Client: Which surface of the target does this minibinder cover? The target is a thioesterase family protein from Peptoniphilaceae, and the binder has 71 residues.

Target sequence: MQENFTDSVKKTSYSRAFFTHATLPTDLNEGGTVYGARLLEWADNLAGVVAIKHRRGSVTTASFDSFDFLNPIRLGDFIFGEAYISGVGAKSMEIFVKFIGENSVTGDRYLAAMAFITYAALDLKDGETLPKIEGETEDEIRFIADYEKRRAKIKERRERNKDLESRIDLYAI

Starting binder: GKEEIIKEIGQIFGLDPYKRNNILVEFIAAKLLDIMEAGDEEKFEYYMYWFGVSSEEKRERLKELVVELFS

Computed backbone of the complex, before any changes:
Amino acid sequence: MQENFTDSVKKTSYSRAFFTHATLPTDLNEGGTVYGARLLEWADNLAGVVAIKHRRGSVTTASFDSFDFLNPIRLGDFIFGEAYISGVGAKSMEIFVKFIGENSVTGDRYLAAMAFITYAALDLKDGETLPKIEGETEDEIRFIADYEKRRAKIKERRERNKDLESRIDLYAI
Amino acid sequence: GKEEIIKEIGQIFGLDPYKRNNILVEFIAAKLLDIMEAGDEEKFEYYMYWFGVSSEEKRERLKELVVELFS
Repeated sequence: MQENFTDSVKKTSYSRAFFTHATLPTDLNEGGTVYGARLLEWADNLAGVVAIKHRRGSVTTASFDSFDFLNPIRLGDFIFGEAYISGVGAKSMEIFVKFIGENSVTGDRYLAAMAFITYAALDLKDGETLPKIEGETEDEIRFIADYEKRRAKIKERRERNKDLESRIDLYAI
Repeated sequence: GKEEIIKEIGQIFGLDPYKRNNILVEFIAAKLLDIMEAGDEEKFEYYMYWFGVSSEEKRERLKELVVELFS
């Protein structure tokens, strides 16, 4: 396949990645469920694969934009992760990650966690931009259509944090 | 400094100290700061459960580090 970043459009399936893991005792916190830290690490790794595939070059994690811990995953459950691009700017990619837990005995599934993670493309040539993205499912199309709204919220949050930092009284404590 | 604060927070969260986890640490720390500023004790406890931070001593240390990181 010819890599033509600025003129190309990629479907979400081009860079999609999956994760499959059976829970191990070493994955568990003291409460007997999978550590949030493990989910964060797995999400970053999985999103990195997606970003590398879309960029086909150097990338770096720019931010974790959101991570929702929804339902604990218990010892003996299976964990299925899926990640795909949910939005693309000129030099950045947003990746959506979800983790689905499955009871290994009953087969019952539940949504364990979700995340949006931003990766930056490195070493793009002058005038070069990332390939565009096209959704394949209704969810993907919706996420991509709403990308600019989510990006605006991220920028607003960063500006609020900067304002807060400048007003914190360093000598009150 | 700041690098040492990030490292200690990461250790409390159980993140791998030999990986570049600064972005993960900063993300969770920022979430915790928001939770603490909102006074949302239930959400704070939920995060402590997810990250396996059961010790009162570690919870207090974590709060101190989070405030210091963003000061």

Consultant: It covers a helix, the neighboring strands and the loops around them. The target's helix offers nonpolar G36, A37, L39 and L40 alongside charged R38 and E41. Strand residues from T61 to F69 include three phenylalanines, and loops carrying N29, E30 and P72 border the patch. All structures and binding effects here are computed estimates, with no experimental test behind them. Each variant is compared with the working design, the best so far, which at first is the starting binder.

Client: What does L15H do, in the loop before the binder's second helix?

Consultant: Predicted affinity decreases sharply. Binder L15 rests against target A37 and E41, whereas the histidine variant has no reliable modeled placement, so its contacts are unknown. A polar ring may be a poor replacement for a hydrophobic side chain here. Leucine stays.

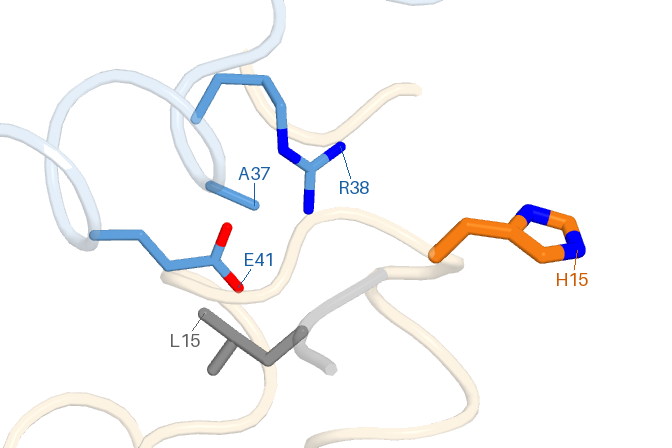
L15H overlaid on the working design's pose, with the old side chain gray, the new one orange, and target A37, R38 and E41 blue. Throughout, dashed lines are the polar contacts of just the one model drawn; some don't hold up in repeat predictions, and the text doesn't count them.

Client: How about L24V/W50Y/F51D, across the second and third helices?

Consultant: That gives a large predicted loss. Binder L24 touches target L40, E41 and F64; W50 meets target L39, F69, N71 and P72; and F51 covers target G36, A37, L40 and F69. The variant cannot be positioned with confidence. Burying aspartate on that nonpolar patch is plausibly costly, but the three effects cannot be separated.

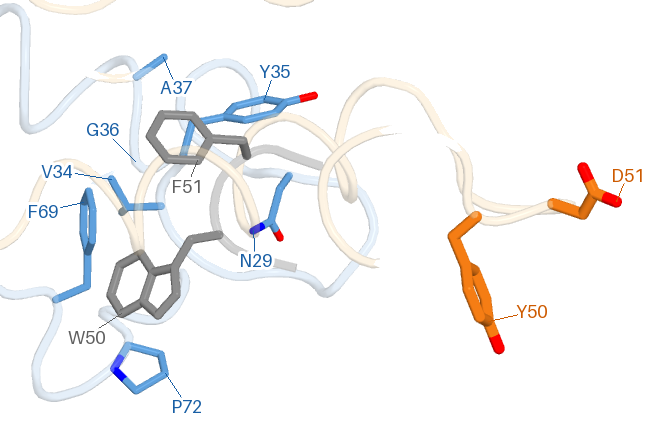
W50Y and F51D overlaid on the working design's pose, near target residues including G36, A37, F69 and P72.

Client: And I23A, in the second helix?

Consultant: It is predicted to bind much more weakly. Binder I23 lies across target strand residues T61, A62 and S63, and with alanine no dependable complex emerges. A lone methyl group probably cannot cover that stretch as isoleucine does.

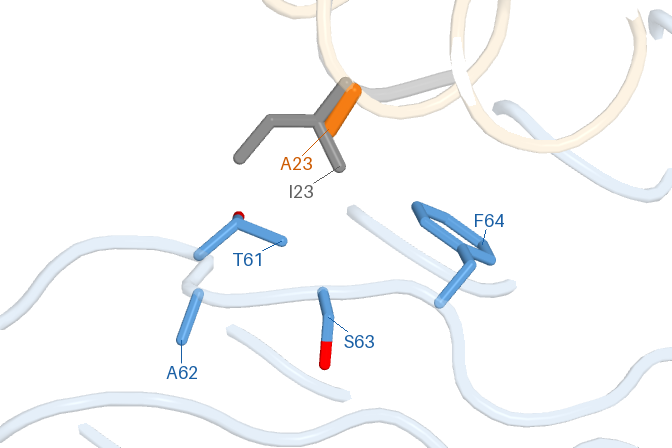
I23A beside target T61, A62, S63 and F64.

Client: What happens with F27I, a turn further along?

Consultant: The predicted effect is strongly negative. The ring of binder F27 sits against target F64, S66 and F67, while the variant's placement is uncertain. Isoleucine is hydrophobic too, which suggests that the ring's reach and flat shape matter among these aromatic neighbors.

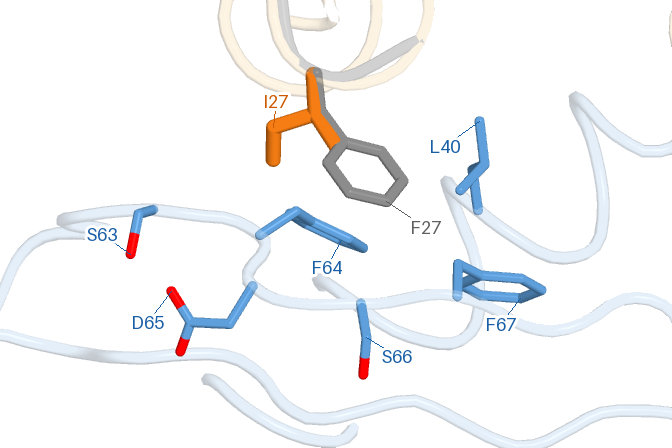
F27I overlaid on the working design's pose, with target L40 and S63 through F67.

Client: How does W50I fare, in the third helix?

Consultant: It is far inferior by the score. Binder W50 spans target L39, F69, N71 and P72, and its backbone hydrogen-bonds to the backbone of target G36. There is no trustworthy arrangement for the variant. Isoleucine could in principle keep the backbone bond, so losing the broad indole surface is the likelier cause.

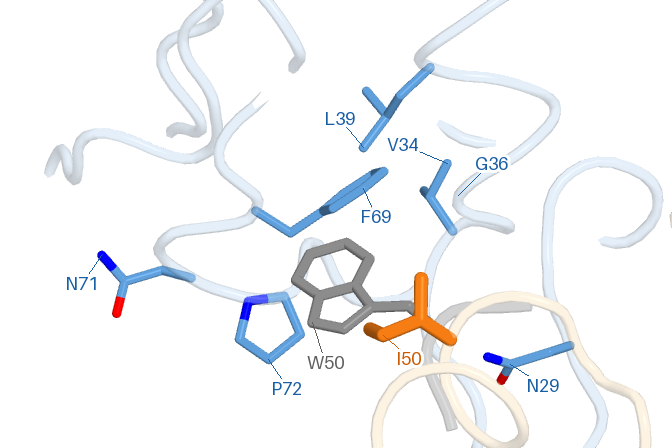
W50I among target residues including G36, L39, F69, N71 and P72.

Client: And W50A at the same position?

Consultant: Predicted affinity again decreases steeply, with no convincing bound structure. Alanine removes nearly all of the side chain that reaches from target L39 to P72. Together with the isoleucine result, this suggests a need for a large ring. The starting binder remains the working design.

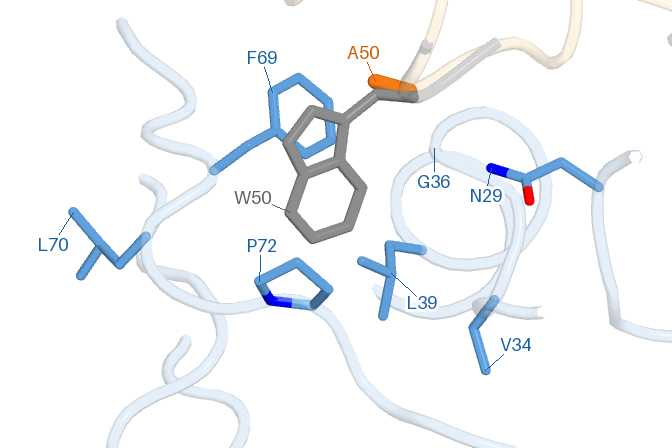
W50A overlaid on the working design's pose, near target residues including G36, L39, F69 and P72.

Client: What about D16R, back in the loop?

Consultant: Predicted affinity increases, and D16R enters the working design. Binder D16 makes a backbone hydrogen bond to target E41; arginine keeps it and adds a salt bridge to the same residue. Replacing a negative charge with a positive one beside that glutamate seems to outweigh the nearby like charge of target R38. Elsewhere, binder N21 gains a hydrogen bond to target E41, and binder Y49 meets target P72.

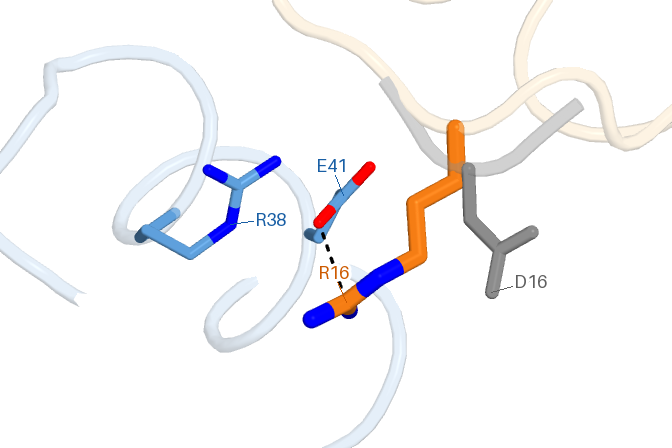
D16R with target R38 and E41.

Client: What comes of R20F/Y46F/S71K?

Consultant: A large predicted loss, with no settled placement. Binder R20, in the second helix, only grazes target D44 and N45, and the terminal S71 hardly reaches target D169. Binder Y46, in the third helix, leans on target F69 and hydrogen-bonds to its backbone. Phenylalanine lacks the hydroxyl for that bond, but this variant alone cannot assign the blame.

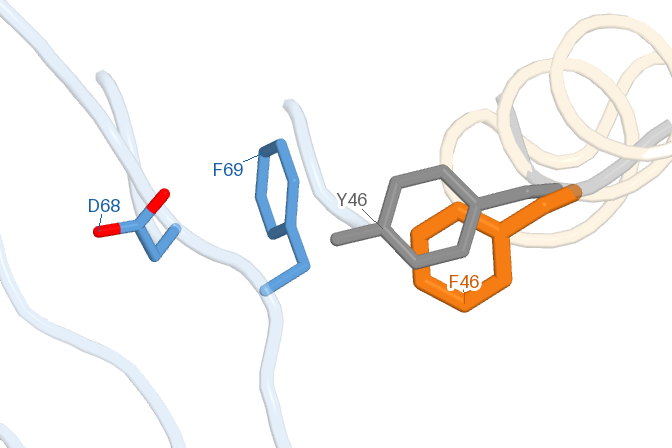
Y46F overlaid on the working design's pose, with target D68 and F69.

Client: And R16N/K19S/Y46F?

Consultant: This variant is also predicted to bind far more weakly, and its contacts cannot be read reliably. Asparagine gives up the charge that pairs binder R16 with target E41, and the Y46 hydroxyl is missing again. Binder K19, in the second helix, has no consistent partner on the target. Either lost polar interaction could contribute.

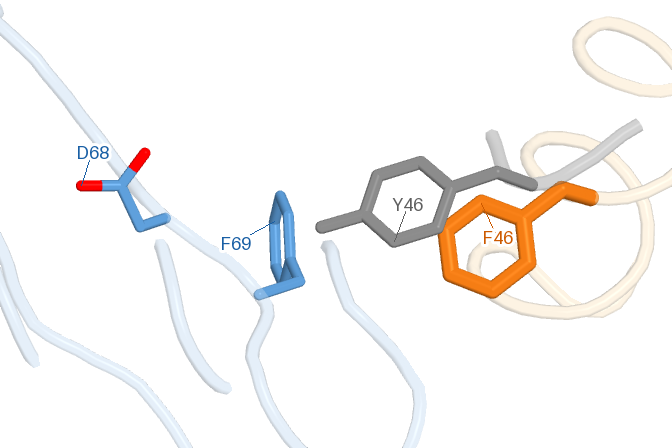
Y46F beside target D68 and F69.

Client: How does Y46F/Y49I/F70K compare?

Consultant: By the score it is greatly inferior, and its position on the target is unresolved. Binder Y49 touches target T33 and P72, hydrogen-bonds to T33 and makes a backbone hydrogen bond to target N29. Isoleucine offers neither its ring nor its hydroxyl. Binder F70, in the fourth helix, only brushes target I168. Y46F is the common thread, though always with other substitutions so far.

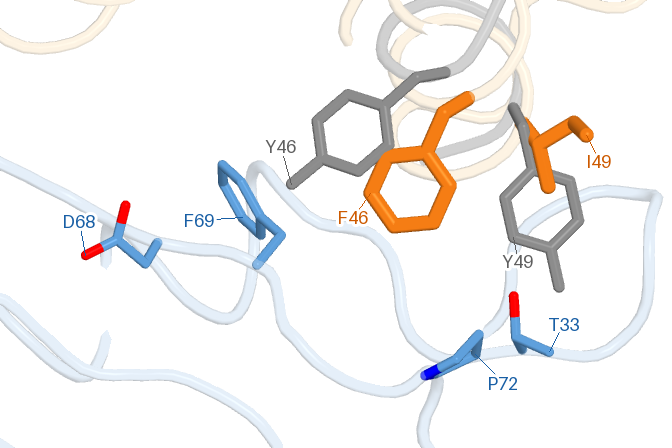
Y49I and Y46F with target T33, D68, F69 and P72.

Client: What does Y46F do alone?

Consultant: Its predicted effect is strongly negative, with no credible bound arrangement. Phenylalanine keeps the ring that meets target F69, so I infer that this working design relies on the hydroxyl's bond to the F69 backbone. That could suffice to explain the three preceding losses, although it does not show their other substitutions to be harmless.

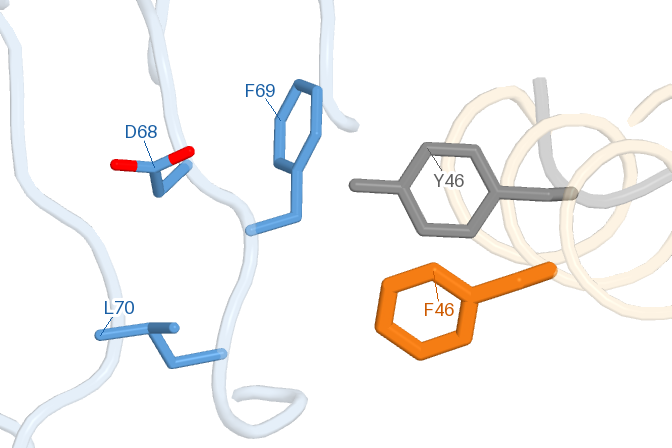
Y46F with target D68, F69 and L70.

Client: What about L24A, in the second helix?

Consultant: It brings a predicted gain and is carried forward. Leucine touches target L40, E41 and F64, while alanine keeps only F64, which binder I23 now reaches as well. The smaller residue may let the helix settle more comfortably against the strand, but the contacts do not fully explain the gain.

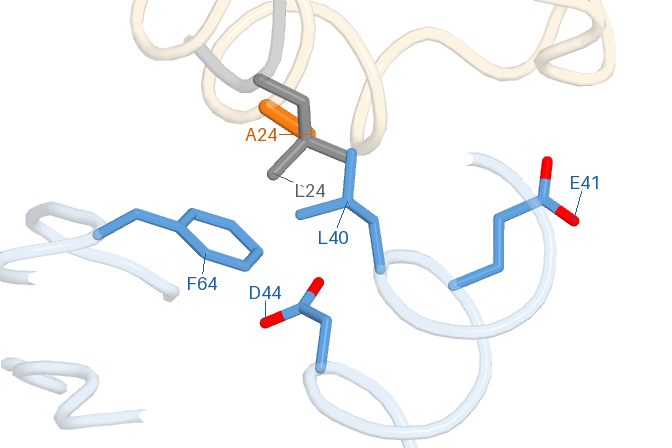
L24A with target L40, E41, D44 and F64.

Client: And L15F, in the loop?

Consultant: Predicted affinity increases greatly, so F15 joins R16 and A24 in the working design. Phenylalanine retains leucine's contacts with target A37 and E41 and extends to target L40. Binder N21 also closes against target E41, while binder I23 loses target S63. Given the histidine result, the position seems to favor nonpolar bulk over just any ring. F15 may use room near L40 freed by L24A, but no variant tests that dependence.

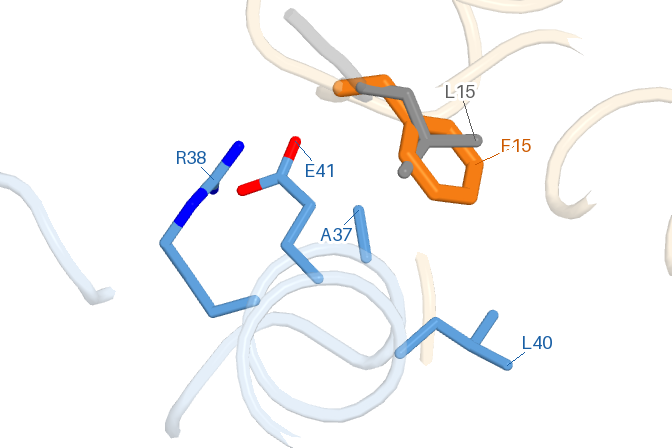
L15F with target A37, R38, L40 and E41.

Client: What is the result for R20K/Y46F/Y49M?

Consultant: Predicted affinity is about unchanged, and the working design stands. Binder R20 by now forms a salt bridge with target D44, which lysine only skims. F46 stays against target F69 without the hydrogen bond, and M49 keeps the backbone bond to target N29 but loses P72. These thinner contacts do not explain the even result. Perhaps the interface with F15 and A24 depends less on the Y46 hydroxyl, or the accompanying substitutions compensate.

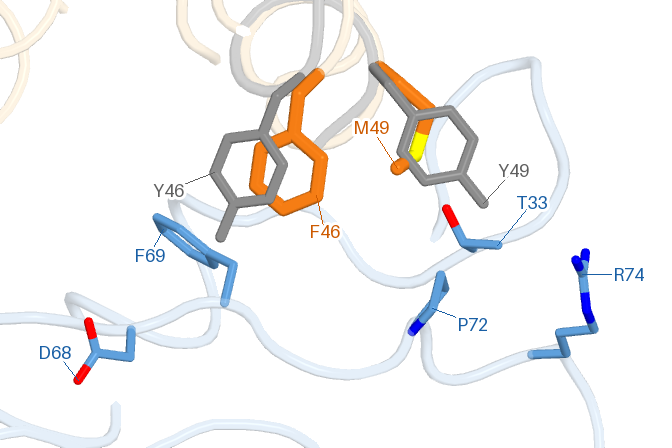
Y49M and Y46F with target T33, D68, F69, P72 and R74.

Client: How about R16K?

Consultant: The predicted effect is roughly neutral, so arginine stays. Lysine likewise lies against target R38 and E41 and keeps the backbone bond to E41, but the salt bridge is absent. Binder F27 picks up target D65. The earlier advantage over aspartate may therefore owe more to the change of charge than to one particular bridge.

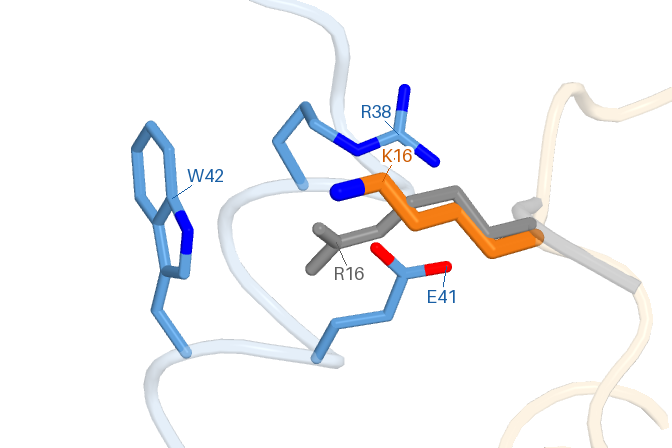
R16K with target R38, E41 and W42.

Client: And Y49M/S54Y/E68K?

Consultant: It is predicted to bind more tightly, and all three substitutions are kept. In the loop after the third helix, binder S54 hydrogen-bonds to target E30; tyrosine trades that bond for packing against target E30 and G31. Binder M49 preserves the contacts with target N29 and P72, and position 68, in the fourth helix, has no stable target contact either way. Elsewhere, binder F27 gains target D65, binder Y47 meets target F69, and binder Y46 adds a hydrogen bond to the backbone of target L70. Wider coverage by Y54 is a plausible contributor, but no substitution is isolated.

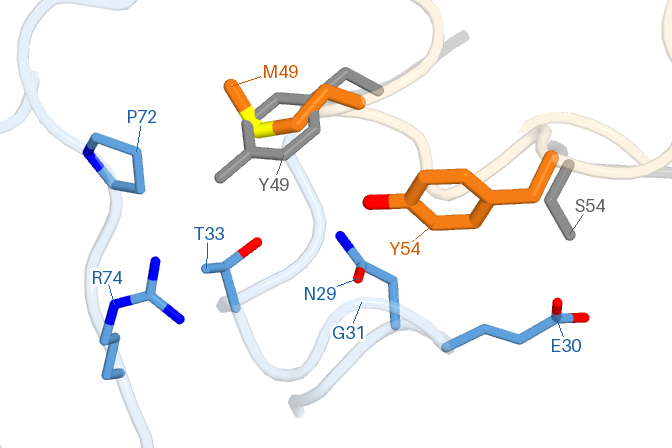
Y49M and S54Y with target N29, E30, G31, T33, P72 and R74.

Client: Which design ranks highest overall?

Consultant: The one carrying L15F/D16R/L24A/Y49M/S54Y/E68K. It is far superior to the starting binder by the score, and its interface is modeled with confidence.

Final binder: GKEEIIKEIGQIFGFRPYKRNNIAVEFIAAKLLDIMEAGDEEKFEYYMMWFGVYSEEKRERLKELVVKLFS

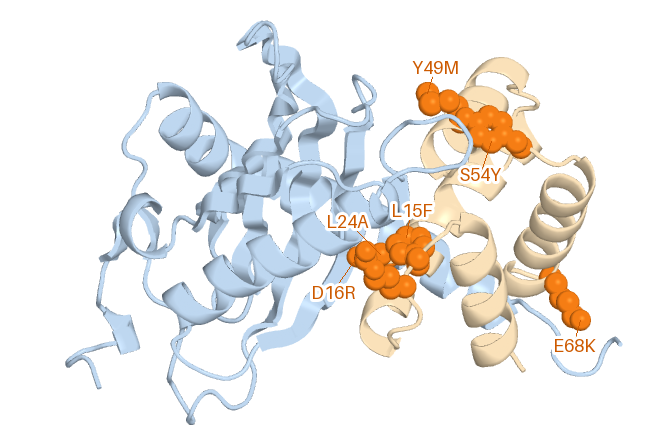
The whole final complex, with the target pale blue, the binder pale orange and the side chains that differ from the start as orange spheres.

Client: So what does this target want from a binder?

Consultant: The predictions favor a broad hydrophobic face: binder F15 and F51 over target A37 and L40, binder I23 and F27 along the strand around target F64, and binder W50 reaching target L39, F69 and P72. At binder position 24, small alanine is preferred to leucine. Around that core, they favor arginine or lysine at 16 beside target E41, and tyrosine at 46 to bond with the target's backbone. Methionine at 49 and tyrosine at 54 are supported only as a group with K68.

They argue against histidine at 15, smaller side chains at 23, 27 or 50 and, less certainly, an acid at 51. Removing the Y46 hydroxyl is a risk: it brings a large predicted loss in one background, yet is tolerated alongside other substitutions in a later one.